# Nanobody variants against a Victivallales glycogen-binding domain protein

The target is an AMP-activated protein kinase glycogen-binding domain-containing protein from Victivallales.

Target sequence: MRRRIMAGKNMTKTNRPIRRRVTFLLEDEPGKVVAVAGSFNDWLPDKQLVDKNGDGIYTGTMMLEPGVYEYKFVINGEWKIDERNPNFVPNDIGSLNSVLELESK

Starting nanobody, numbered sequentially rather than by an antibody scheme: EVQLVESGGGLVQPGRSLTLSCAASGFTVDDYNMGWYRQAPGKQRELVAAIAGGFIYYADSVKGRFTISRDNAKNSIYLQMNSLRPEDTALYYCAANRIKGRSVSNYWGQGTQVTVSS

Folding the sequences together gives this model.
Amino acid sequence: MRRRIMAGKNMTKTNRPIRRRVTFLLEDEPGKVVAVAGSFNDWLPDKQLVDKNGDGIYTGTMMLEPGVYEYKFVINGEWKIDERNPNFVPNDIGSLNSVLELESK
Amino acid sequence: EVQLVESGGGLVQPGRSLTLSCAASGFTVDDYNMGWYRQAPGKQRELVAAIAGGFIYYADSVKGRFTISRDNAKNSIYLQMNSLRPEDTALYYCAANRIKGRSVSNYWGQGTQVTVSS
């Protein structure tokens, strides 16, 4: 049996880092299924980016603690780097991951 | 002092070729993730090609036409651009980054203009 531990639910005065709002943006052609996967969601492409206006601008927002994260976009099932992000690293499978740096405060 | 100096841009006709060069100083190109970026008027800057360790990346728009390479002896990277199209017109930047744990460093050149026009 797998149970999620919900520690800190009643803690309003902790020294916990303040989460930052992060918006992911992809420009592509309209009509694609786009998600983001990375170290923040165990590399599961479950965070969808939405093209609200049908013009190929896909966005999605999450709240993340400060830190350095690696990620890729998943576009119609194909895993791709964020071409607008200047920061990237090699990964263990012969491609690149994009790098997101979130500074404290 | 870290410097990245691009050269080799110019005005060329569609279908022709150019080679861009980026000479680095203040660090060894083999120790950094290196990339070529471009920014066309009115557009956001985009990654065109990258070389990191033994891995090479190309954007879909240039795959099969552009080739990135690294020369450790000259501490430089290059972008061979073949079959140039008007939509390749942009300011081309050399960039370097290094990510070690939670430390991120990022450097940019000043850019070299490529104009593809009849």

All structures and outcomes here are computed predictions, untested by experiment.

## 1. A59->K

Binder A59, in CDR2, only grazes target E83. The A59->K variant shows better predicted binding and becomes the best design so far. The lysine forms a salt bridge with E83, which probably outweighs two losses: binder L47's backbone hydrogen bond to E83 and binder D60's salt bridge to target K80.

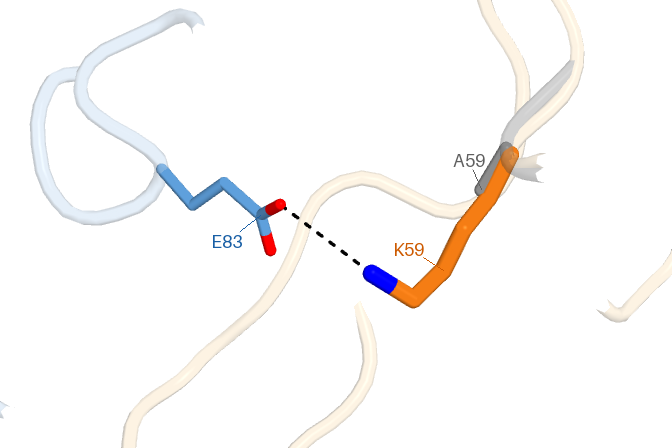
A59->K beside target E83, with the old side chain overlaid in gray, the new one in orange and the target in blue. Dashes in these pictures mark polar contacts in a single prediction; the discussion ignores those that don't recur across predictions.

## 2. V104->H

Binder V104, in CDR3, rests against target V68, N87 and E101. V104->H registers as a predicted regression from the best design so far. No reliable pose emerges; perhaps the bulkier, more polar ring fits poorly here.

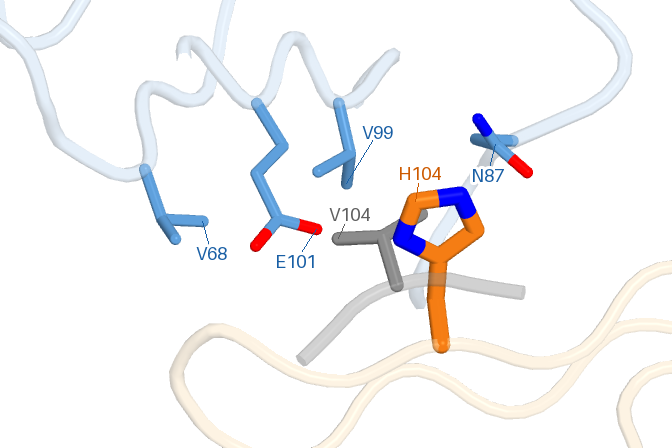
V104->H with target V68, N87, V99 and E101.

## 3. N33->L and Y57->W

Binder N33, in CDR1, lies against target F88 and hydrogen-bonds to its backbone, while Y57, in CDR2, touches target L96. The double mutant's predicted affinity is far lower than that of the best design so far. Its placement is uncertain. Leucine cannot make that hydrogen bond, although the larger tryptophan could also be responsible.

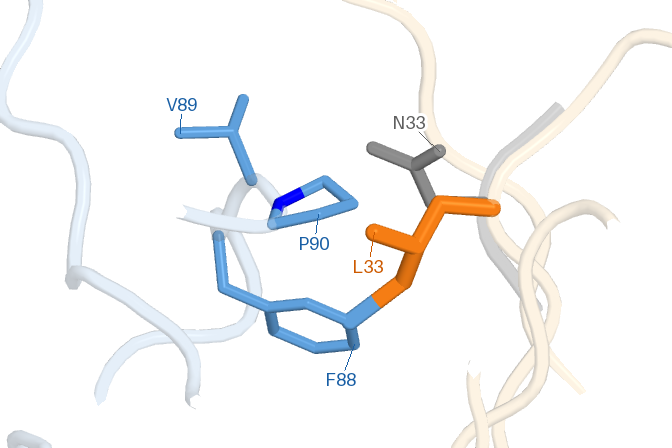
N33->L with target F88, V89 and P90.

## 4. I99->V and V104->I

Here two CDR3 mutations are examined. Binder I99 contacts target N87, V89 and V99, and binder V104 contacts target V68, N87 and E101. Predicted binding is enhanced, and both mutations join K59 in the best design so far.

The new valine keeps target V89 and V99, and the isoleucine keeps E101. Binder L47 and D60 regain their lost interactions, though D60 nears the like-charged target E78 and binder F55 leaves target S95 and L96. The interface may be settling differently, but neither mutation can take the credit alone.

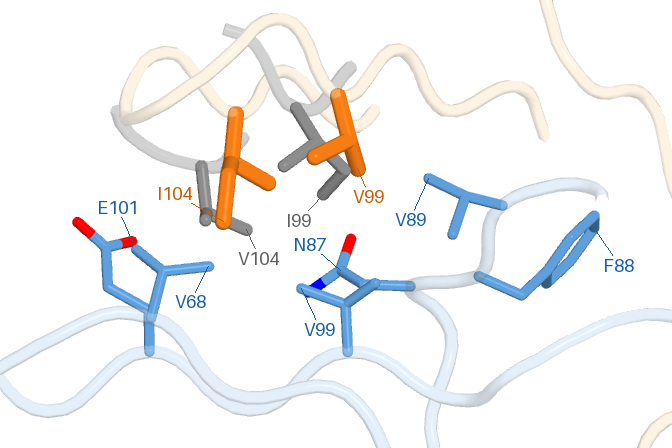
I99->V and V104->I with target V68, N87, V89, V99 and E101.

## 5. Y57->F and S105->R

Binder Y57 sits against target I81 and L96 and hydrogen-bonds to E83; S105, in CDR3, brushes target N87. With both mutations in place, the binder is predicted to underperform the best design so far. F57 keeps the packing and R105 remains peripheral, but the hydrogen bonds to E83 from position 57 and binder L47 disappear. The missing hydroxyl is a plausible cause, though not isolated.

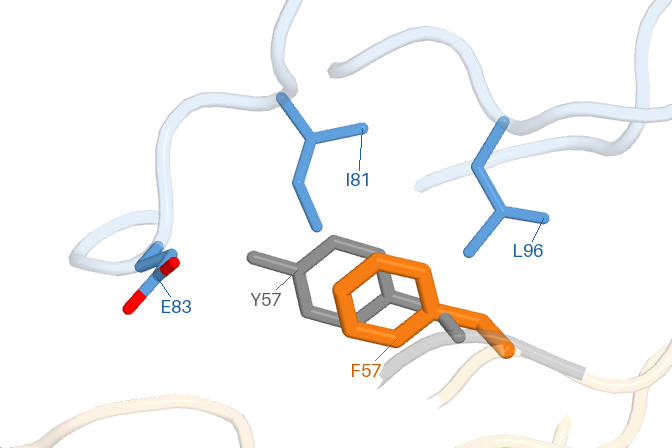
Y57->F with target I81, E83 and L96.

## 6. A52->V and N97->D

Consider binder A52, in CDR2, which touches target P90, and N97, in CDR3, which hydrogen-bonds to the backbone of target P86 and F88. Mutating both hurts predicted binding badly, leaving no dependable pose. Valine may crowd the proline, and aspartate lacks asparagine's hydrogen-bond donor.

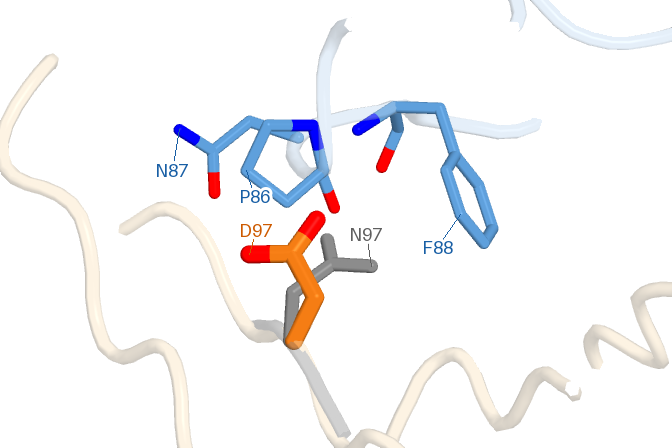
N97->D overlaid on the earlier pose, with target P86, N87 and F88.

## 7. M34->F and N97->G

Binder M34, in CDR1, hardly reaches target F88, whereas N97 holds the target backbone at P86 and F88. This variant shows poorer predicted binding. F34 stays marginal, and glycine loses both hydrogen bonds, probably the greater cost. Binder R102 also leaves target V68.

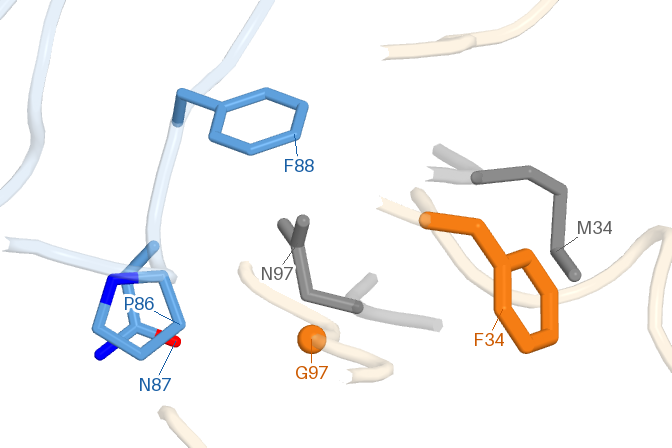
N97->G and M34->F with target P86, N87 and F88.

## 8. N97->Q

Binder N97, bonded to target P86 and F88, now changes alone. The computed result is a large regression from the best design so far. Glutamine lies against N87 and F88 and keeps the F88 bond, but loses the one to P86, and nearby CDR3 contacts shift. One extra methylene apparently puts the amide out of register.

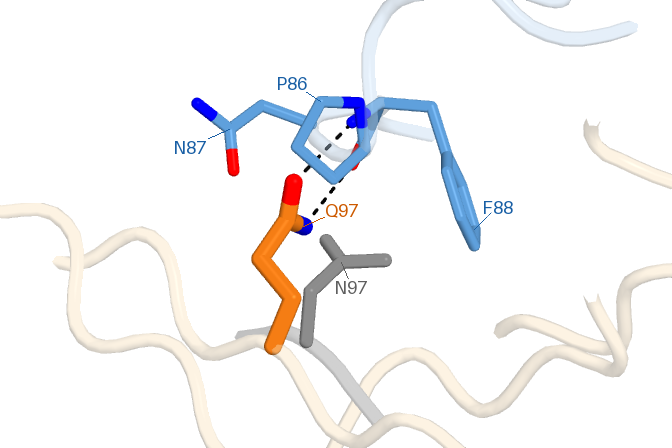
N97->Q with target P86, N87 and F88.

## 9. F55->L and N97->I

Binder F55, in CDR2, covers target P90 and G94, and N97 bonds to the target backbone. This variant's modelled affinity is lower than that of the best design so far. L55 keeps those contacts and adds target S95 and L96, while I97 meets target N87 and F88 without hydrogen bonding. Extra packing seemingly cannot replace the amide.

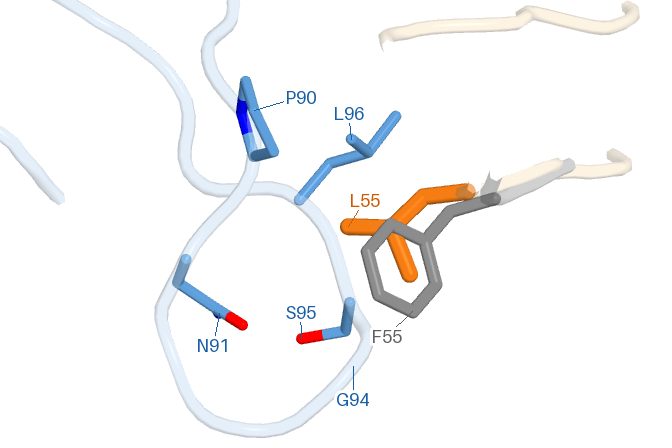
F55->L with target P90, G94, S95 and L96.

## 10. N97->M and I104->Q

Here the mutations replace binder N97, the partner of target P86 and F88, and I104, which leans on target E101. Predicted binding is greatly diminished, and the pose is unresolved. Methionine cannot reproduce the amide's bonds, and a polar residue at 104 may add to the cost.

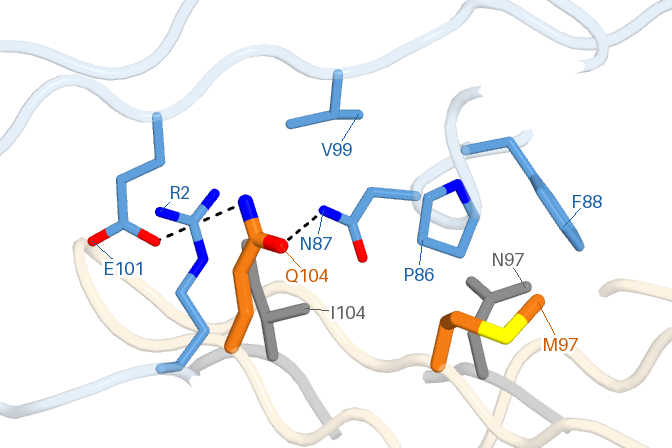
N97->M and I104->Q with target P86, N87, F88, V99 and E101.

## 11. N33->D and K59->A

Binder N33 bonds to the backbone of target F88, and K59 pairs with target E83. With both replaced, the binder is expected to underperform the best design so far. It docks differently: D33 forms a salt bridge with target K72 and a hydrogen bond with S95, while A59 has no lasting contact. The new interactions apparently do not repay those lost.

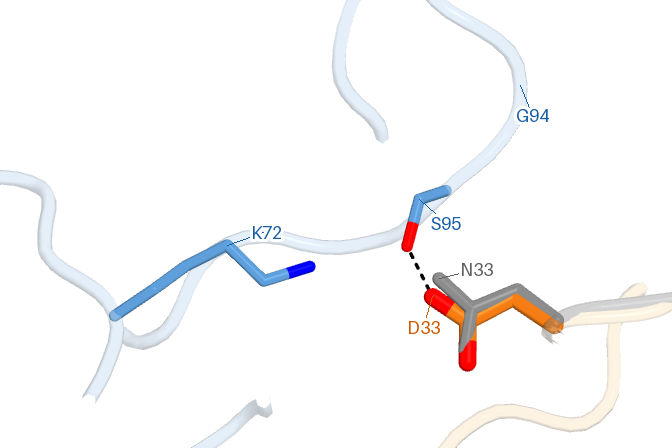
N33->D with target K72, G94 and S95, the old binder overlaid on the new pose.

## 12. K59->A and N97->M

Take binder K59, salt-bridged to target E83, together with N97, bonded to target P86 and F88. These mutations hurt predicted binding severely. No trustworthy pose is found, plausibly because two polar anchors go at once.

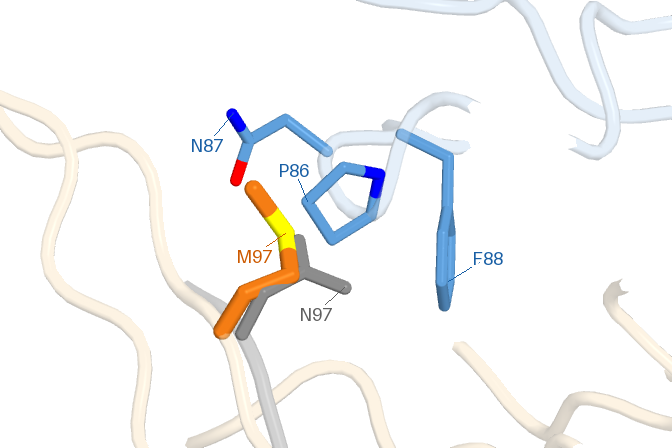
N97->M with target P86, N87 and F88.

## 13. N33->R and Y57->V

Binder N33 engages target F88, and Y57 engages target I81, E83 and L96. The variant shows far poorer predicted binding and cannot be placed reliably. Arginine may be too long for its site, and valine offers neither tyrosine's reach nor its hydroxyl.

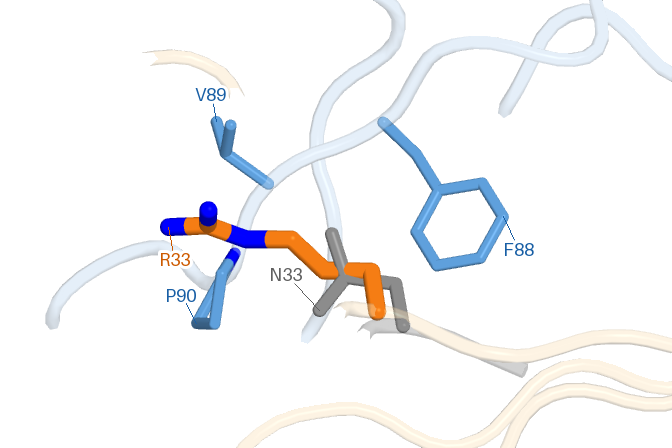
N33->R with target F88, V89 and P90.

## 14. N33->L and V99->S

Binder N33 bonds to target F88, and binder V99 nestles against target V89 and V99. The prediction is a steep regression from the best design so far. With no settled pose, one can only suspect the combined loss of a hydrogen bond and hydrophobic contact.

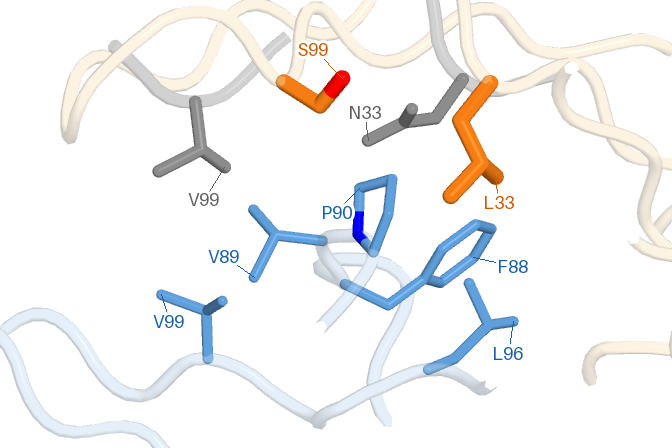
N33->L and V99->S with target F88, V89, P90, L96 and V99.

## 15. F55->T and R102->G

Binder F55 touches target P90 and G94, and R102, in CDR3, touches target V68. This variant's predicted affinity is higher, making it the best design so far. T55 lies against target S95 and L96, while G102 only skims target V68 and E101. A smaller residue at 55 may fit better, or glycine may relax CDR3; the contacts do not settle it.

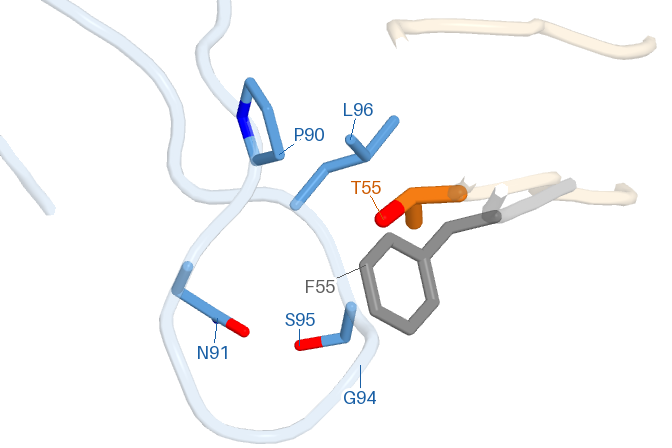
F55->T with target P90, G94, S95 and L96.

## 16. N97->Q and I104->L

Here binder N97, bonded to target P86 and F88, changes alongside I104, now against target N87 and E101. Predicted binding is diminished. Q97 again keeps the F88 bond but loses that to P86, a likely contributor. L104 meets target N87 and V99, while binder V99 loses its hold on target V89 and V99.

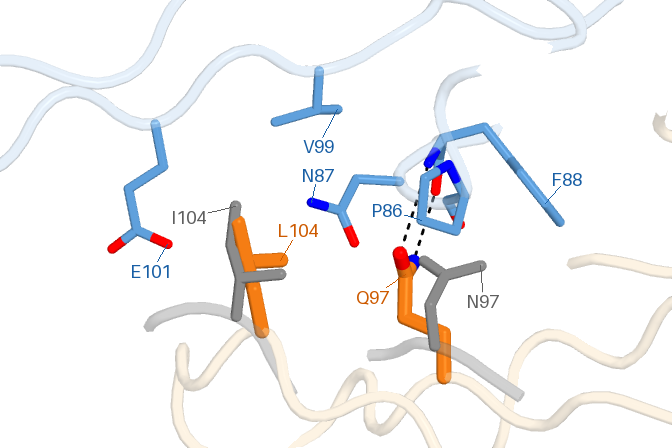
I104->L and N97->Q with target P86, N87, F88, V99 and E101.

## What the predictions favor

Design 15 is the best overall, carrying F55->T, A59->K, I99->V, R102->G and V104->I. It is predicted to bind far better than the start, with a confidently modelled interface.

Final sequence: EVQLVESGGGLVQPGRSLTLSCAASGFTVDDYNMGWYRQAPGKQRELVAAIAGGTIYYKDSVKGRFTISRDNAKNSIYLQMNSLRPEDTALYYCAANRVKGGSISNYWGQGTQVTVSS

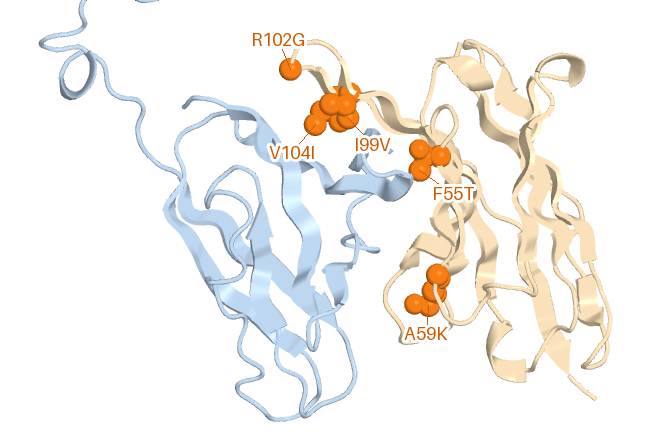
The final complex, with the target pale blue, the binder pale orange and the mutated side chains as orange spheres.

The predictions favor short, neutral amides at binder positions 33 and 97, hydrogen-bonded to the target backbone around P86 and F88. Every design replacing either asparagine fares worse, although only N97->Q is tried alone. Target E83 is best served by binder K59's positive charge, with support from Y57's hydroxyl and L47's backbone.

Around these anchors, the favored binder sets Y57's ring against target I81 and L96, a small A52 against target P90, and aromatic Y37 and W108 against target P86. Branched aliphatic side chains suit binder positions 99 and 104, and threonine at 55 with glycine at 102 is favored as a pair. The predictions argue against lengthening residue 97 or placing histidine at 104 and, less directly, against charged or hydrophobic replacements for either asparagine and against removing the partners of target E83.